# Substitutions in a nanobody designed against GrpE

The target is GrpE protein from Eubacteriales, or possibly one domain of it.

Target sequence: MNLIGKWKVKELPVYPEPGKMIFVAVEDFPKYITDEDLLNDYMQQASFIYEFCEDGTVETMMPIPEEMMEKAKEQGAKIKGNYGVIDTTVWKEEDGKIFYDTKINGTVMDEPVSSFAEIKEAEDGTIRFNAGFTVLERV

The site combines a helical stretch, which presents acidic side chains, with hydrophobic and polar residues from neighboring strands and loops. The binder is a 117-residue nanobody (VHH).

Starting sequence: QVQLQESGGGLVQAGGSLRLSCAASGSTFFIKVMGWYRQAPGKQRELVAVIYRESTKYADSVKGRFTISRDNAKNTVYLQMDSLRPEDTAVYYCNARPAVDPFLSYWGQGTQVTVSS

Modelled complex:
Amino acid sequence: MNLIGKWKVKELPVYPEPGKMIFVAVEDFPKYITDEDLLNDYMQQASFIYEFCEDGTVETMMPIPEEMMEKAKEQGAKIKGNYGVIDTTVWKEEDGKIFYDTKINGTVMDEPVSSFAEIKEAEDGTIRFNAGFTVLERV
Amino acid sequence: QVQLQESGGGLVQAGGSLRLSCAASGSTFFIKVMGWYRQAPGKQRELVAVIYRESTKYADSVKGRFTISRDNAKNTVYLQMDSLRPEDTAVYYCNARPAVDPFLSYWGQGTQVTVSS
């Protein structure tokens, strides 16, 4: 499995009522999200691109409007085309499996657990990122 | 990148008040949720208060005594802490994140609050 390249958001979790979570495709957000401000926040989140780089980094990128590009550069943002990098984590291959650093620190039975989580590609070509809370598909 | 800077901590007598501030700088357009967490010695970090737009949520232990608020023009979140108790003694951390992704988050370095009896 080769994850190198760019991935876009296919589905995000939506909570239609307390205690219930469903995954909703980006094109279907308006069916489930009626608050305009929340819908705009979901659409912004869905515009992120995740790039698995050959150097072992995973970069989260957001589109930067052309009129804001100069300001983003002045603020020290790393720019790649029309995108700015807003977060970076790492991936690694071990024993033929691919892992990424979730940056989640926790314990099981009072023992620290690794923050690395395995990435598996589903039959439809999607992957689960952010501890399973983001469904990505290849760009 | 986003940086968070807390201020306003210090030493205060029980029953007193403090106001914490957390200013966000950098590329903050995707930051929608801001909040305060605290960690007392020997304890795990716990949620104190969180704000998303006009919605707020508080830990039961601080409800009615603490108020979170936000100035979007300044990219700053505040925690007004009234009726302070010795058990409120902790390092208080600011947190910021997007609306949907709980794992893309930024933390401040923390500010010490000490409440003496």

Numbering is sequential along each chain rather than by an antibody scheme. All structures and outcomes described here are computed, not measured. Each variant is compared with its parent, the best design up to that point.

## D101->N

Binder D101, in CDR3, hydrogen-bonds to target N130. Scoring D101->N suggests unchanged binding, and the parent is retained. The asparagine still touches N130 but loses the hydrogen bond, so neither that bond nor the negative charge appears essential.

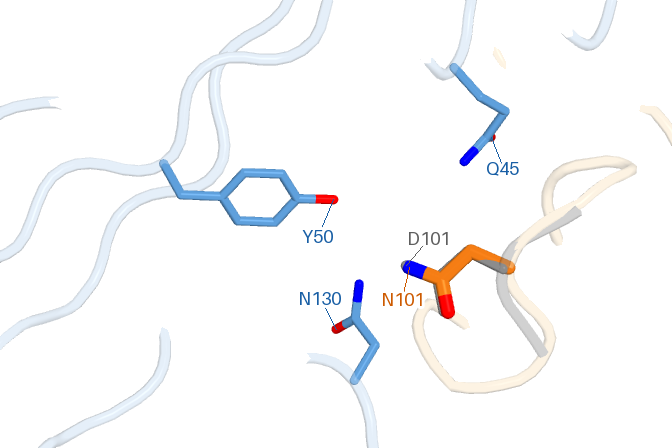
D101->N near target Q45, Y50 and N130, with the old side chain in gray, the new one in orange and target residues in blue. In every panel, a dashed line is a polar contact in that particular model; the text goes by what most predictions agree on, which may be fewer bonds.

## R53->L

Binder R53, in CDR2, forms a salt bridge with target D41 and lies against D37, hydrogen-bonding to its backbone. The R53->L variant is predicted to bind far more weakly than the parent and is dropped. It cannot be placed reliably on the target. Leucine offers neither charge nor a side-chain hydrogen-bond donor, which probably makes it a poor partner for these aspartates.

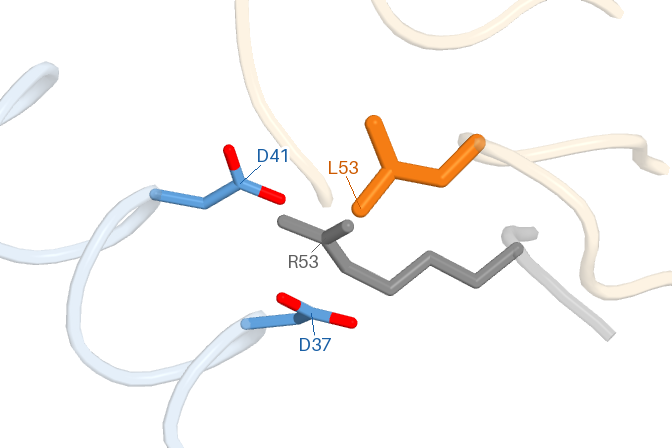
R53->L beside target D37 and D41.

## F30->M

Binder F30, in CDR1, rests on the hydrophobic target residues M62 and I86. There is reason to expect that F30->M weakens binding, so it is not kept. Methionine reaches the same partners, but CDR3 contacts shift, and binder V100 loses target L12. A flexible chain may seat the binder less well than a rigid ring.

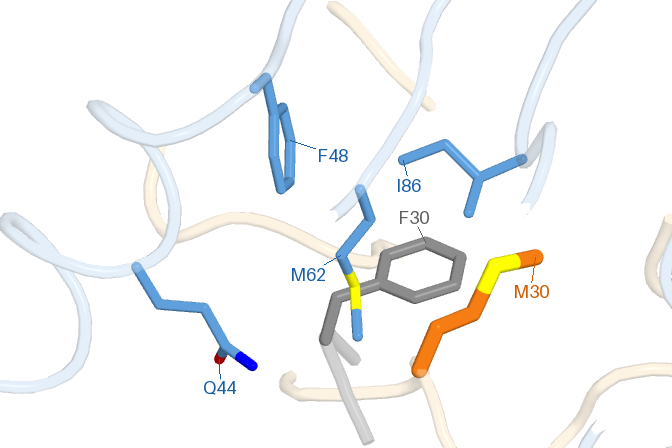
F30->M among target Q44, F48, M62 and I86.

## D101->Y

D101->Y replaces the binder aspartate that hydrogen-bonds to target N130 with an aromatic residue. Scoring suggests better binding, and this variant becomes the parent.

The backbone of Y101 hydrogen-bonds to target Y15. Binder V100 gains contact with target P13 and a backbone hydrogen bond to target Q45, while binder P102 meets target F133. Binder F103 leaves target I104, A131 and F133. Since asparagine made no difference, the gain probably reflects a resettling of CDR3 rather than simple removal of charge.

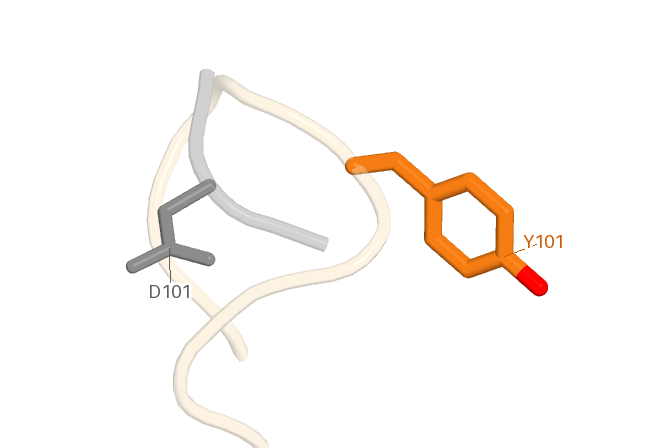
D101->Y, with the old binder superimposed on the new pose and no target residue close enough to be drawn.

## F30->G

In the Y101 parent, binder F30 contacts target F48 as well as M62 and I86. F30->G removes its side chain. The variant is predicted to bind much more weakly and is discarded. No dependable pose emerges, plausibly because glycine leaves the hydrophobic patch uncovered and loosens CDR1.

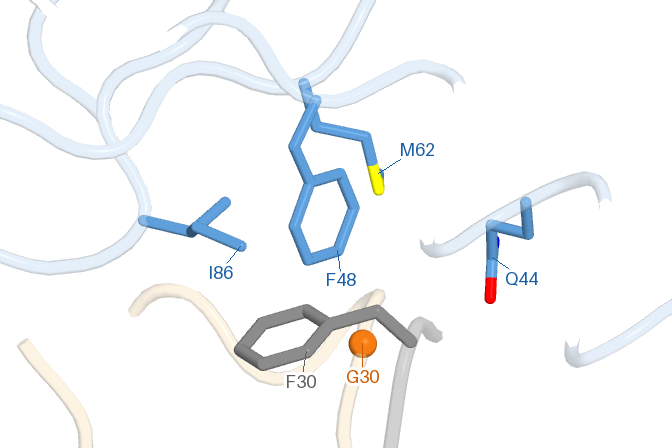
F30->G facing target Q44, F48, M62 and I86.

## F30->L

F30->L puts a branched aliphatic side chain where the binder's ring meets target F48, M62 and I86. Binding is expected to be far weaker, and F30 stays. The model of the complex is uncertain, which suggests that hydrophobicity alone cannot replace the flat aromatic surface.

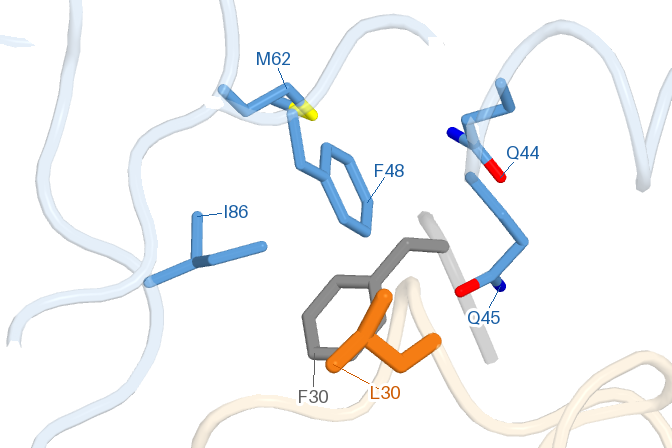
F30->L with target Q44, Q45, F48, M62 and I86.

## P102->I

Binder P102, in CDR3, lies against target F133. Scoring P102->I suggests about the same binding, so the parent stands. Isoleucine touches both F133 and N130 of the target. Binder F103 regains target I104, A131 and F133 but leaves N130, and binder Y101 loses its bond to target Y15. These gains and losses may cancel.

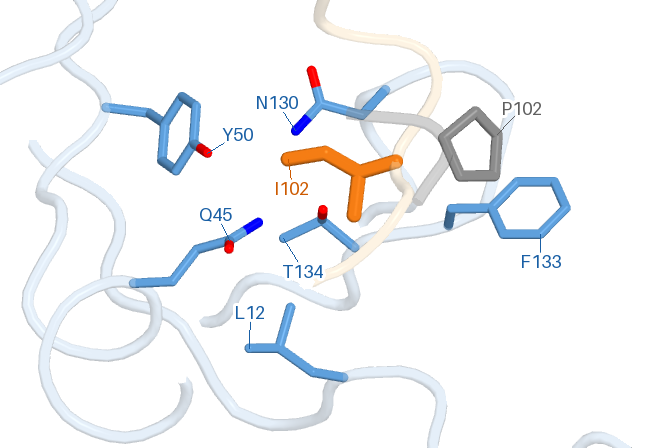
P102->I near target L12, N130, F133 and T134.

## F30->I

F30->I presents a beta-branched side chain to target F48, M62 and I86, the partners of the binder's phenylalanine. The variant is predicted to bind far less tightly than the parent and is set aside. Its position on the target is unresolved. Like leucine, isoleucine probably has the wrong shape to cover this patch.

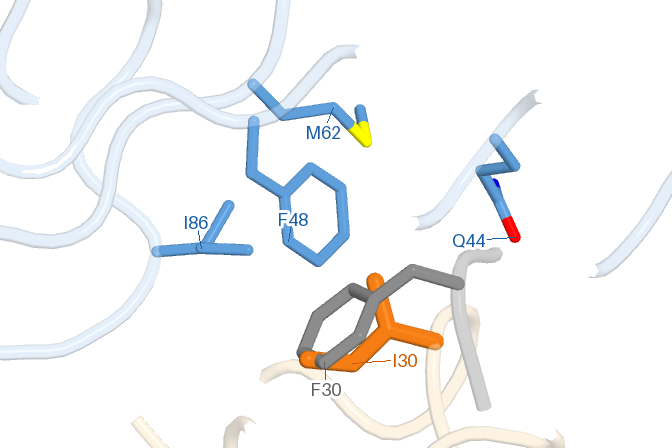
F30->I alongside target Q44, F48, M62 and I86.

## F30->V

F30->V exchanges the same binder ring, with its contacts to target F48, M62 and I86, for a shorter hydrophobic group. A large loss of binding is expected, and the substitution is not kept. No trustworthy complex is obtained, and valine may be too short to span these residues.

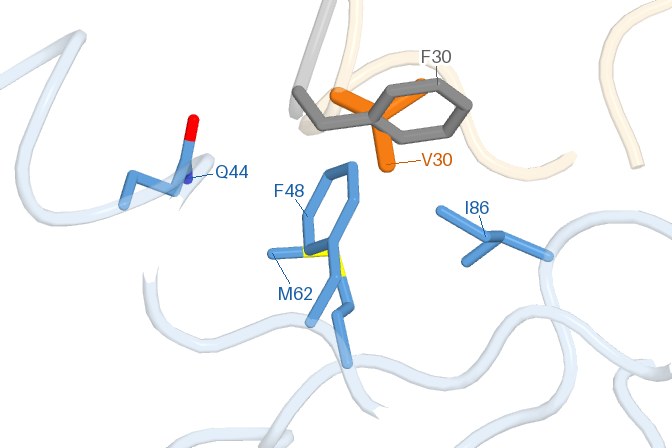
F30->V superimposed on the earlier design's pose, with target Q44, F48, M62 and I86.

## P98->D

Binder P98, near the start of CDR3, touches target Q45. Scoring P98->D suggests much poorer binding, so the parent is retained. Without a reliable pose the cause is uncertain, but a carboxylate may be costly to bury near target Q45 and F48.

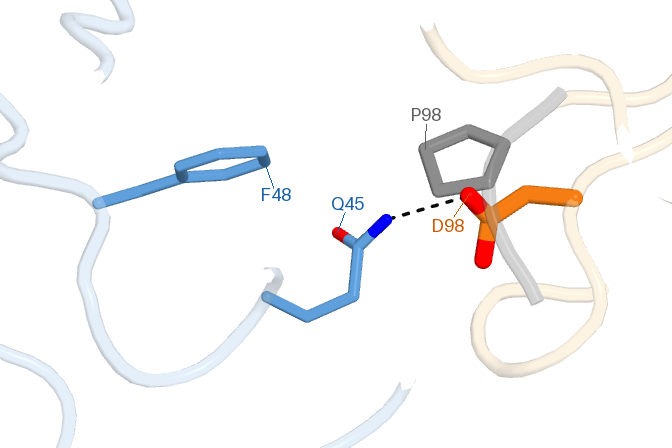
P98->D beside target Q45 and F48.

## V100->I

Binder V100 nestles among target L12, P13, Y42 and Q45, and its backbone hydrogen-bonds to Q45. The V100->I variant is predicted to bind more weakly and is dropped.

Isoleucine keeps the interactions with Y42 and Q45 but loses L12 and P13. Hydrogen bonds from binder Y101 to target Y15 and from binder Y106 to target D87 also disappear. The extra carbon probably overfills a snug pocket and displaces the loop.

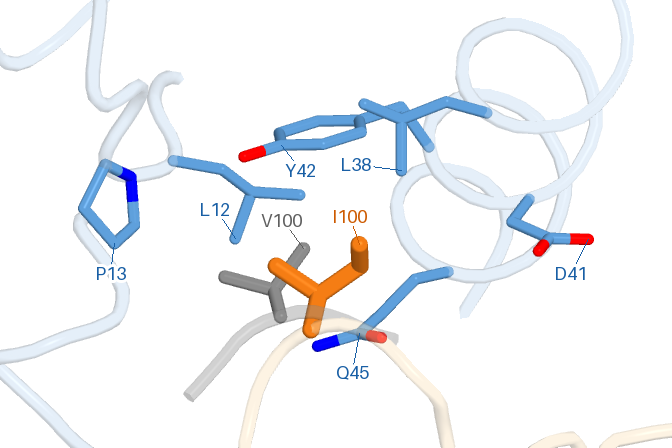
V100->I among target L12, P13, Y42 and Q45.

## F30->S

F30->S places a small polar residue at the binder position that contacts target F48, M62 and I86. There is reason to expect weaker binding, and F30 is kept.

Serine only grazes those residues and target Q44, while binder F103 trades target N130 for F133. Lost hydrophobic contact is the likely cost, although the contacts do not explain why serine fares less badly than leucine, isoleucine or valine.

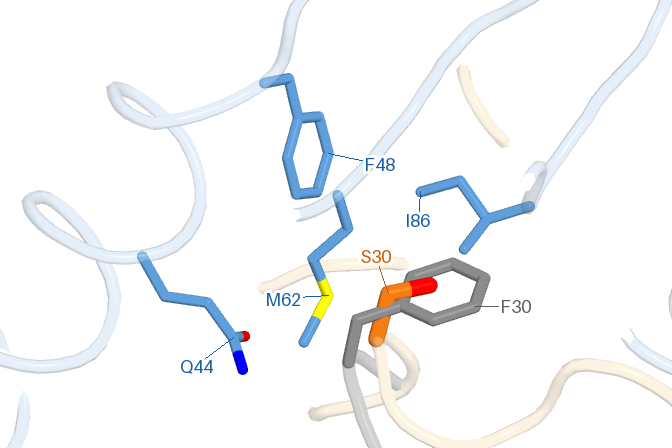
F30->S opposite target Q44, F48, M62 and I86.

## F103->N

Binder F103, in CDR3, sits against target Q45, F48 and N130. Scoring F103->N suggests better binding, and the variant becomes the parent. Asparagine hydrogen-bonds to target N130, while binder F29 loses contact with target I64. A compact amide may suit these partly polar surroundings better than a phenyl ring.

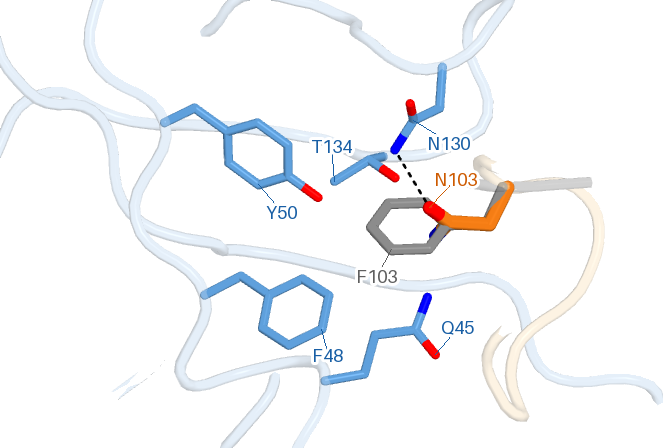
F103->N near target Q45, F48, N130 and T134.

## N103->Y

N103->Y replaces the binder amide that hydrogen-bonds to target N130 with a phenolic ring. The variant is predicted to bind more weakly than the parent, so N103 stays.

Tyrosine reaches target I104, A131 and F133 but makes no bond to N130. Binder Y101 loses its bond to target Y15, and binder P102 leaves target F133. In this parent, the ring's new contacts apparently fail to offset those losses.

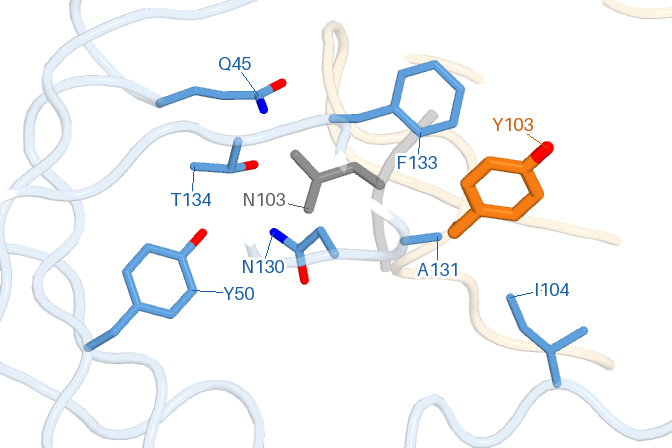
N103->Y with target I104, N130, A131 and F133.

## P98->A

P98->A substitutes a methyl group for the binder proline ring that touches target Q45. Binding is expected to be stronger, and this variant becomes the parent.

Alanine itself hardly reaches Q45, and the new interactions lie elsewhere. Binder Q1, in the framework, hydrogen-bonds to target D87 and the backbone of T88, and binder T28 hydrogen-bonds to target Q75. Relaxing proline's backbone constraint without adding a charge may let the nanobody settle more favorably.

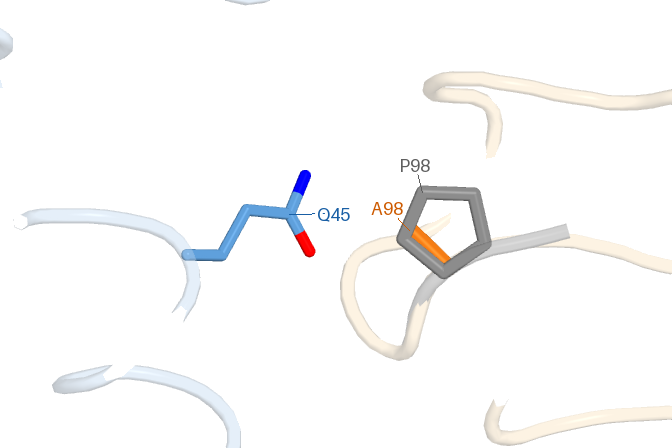
P98->A beside target Q45.

## N103->Y with A98

In the A98 parent, binder N103 lies against target N130 and F133, and hydrogen-bonds to N130, T134 and the F133 backbone. Scoring N103->Y here suggests essentially unchanged binding, and the parent is retained.

Tyrosine replaces those bonds with packing against target I104, N130, A131 and F133, and binder Q1 loses its bond to target D87. This time binder Y101 and P102 keep their contacts, which may explain the different result. The cost of a substitution can depend on the rest of the loop.

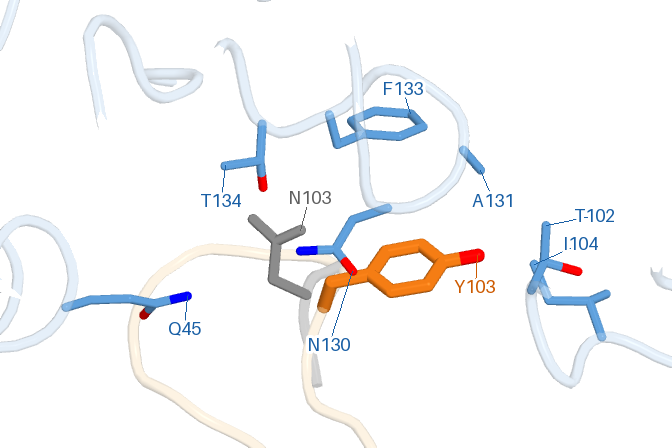
N103->Y in the A98 background, with target I104, N130, A131, F133 and T134.

## R53->K

Binder R53 contacts target D37 and forms a salt bridge with target D41. The R53->K variant and the parent are predicted to bind about equally, so arginine stays. Lysine preserves both interactions. Together with the leucine result, this suggests that positive charge matters more than the particular basic group.

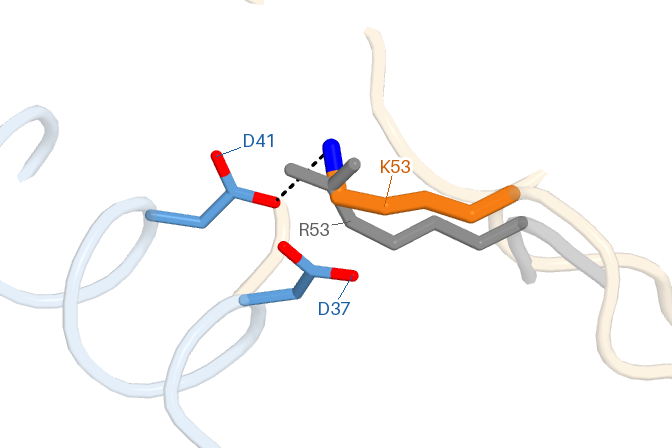
R53->K next to target D37 and D41.

## Final design

The best design carries D101->Y, F103->N and P98->A, all in CDR3. It is predicted to bind far better than the starting nanobody, and its interface is modelled with confidence.

Final sequence: QVQLQESGGGLVQAGGSLRLSCAASGSTFFIKVMGWYRQAPGKQRELVAVIYRESTKYADSVKGRFTISRDNAKNTVYLQMDSLRPEDTAVYYCNARAAVYPNLSYWGQGTQVTVSS

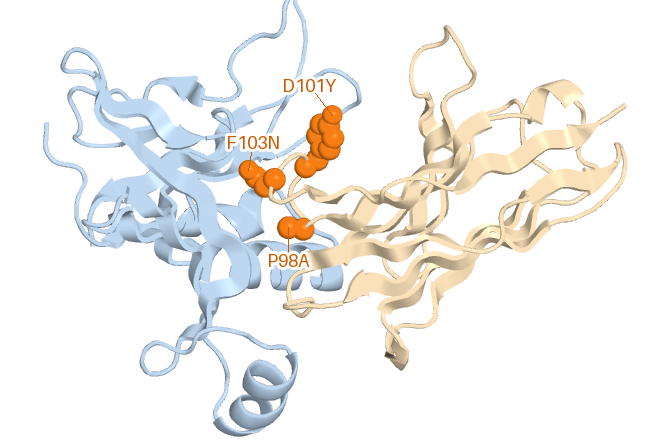
The final complex, with the target in pale blue, the binder in pale orange and the side chains that differ from the start as orange spheres.

## What the predictions favor against this target

The predictions favor positive charge opposite the target's acidic helix. Binder K32 and R53 both form salt bridges with target D41, to which binder Y52 also hydrogen-bonds. Arginine or lysine serves at position 53, whereas leucine is strongly disfavored.

The hydrophobic patch around target F48, M62 and I86 favors phenylalanine at binder position 30. Every replacement tried is predicted to weaken binding, although no other aromatic residue is among them. The adjacent binder F29, never varied, covers target M62, M68, K71, A72 and Q75.

In CDR3, the predictions favor small, uncharged alanine at 98 and strongly disfavor aspartate. Valine at 100 fits among target L12, P13, Y42 and Q45, where the larger isoleucine is best avoided. Tyrosine is preferred at 101, beside target Y15, and position 102 accepts proline or isoleucine against target F133. Asparagine at 103 supplies hydrogen bonds around target N130 and T134, though tyrosine does about as well once A98 is present.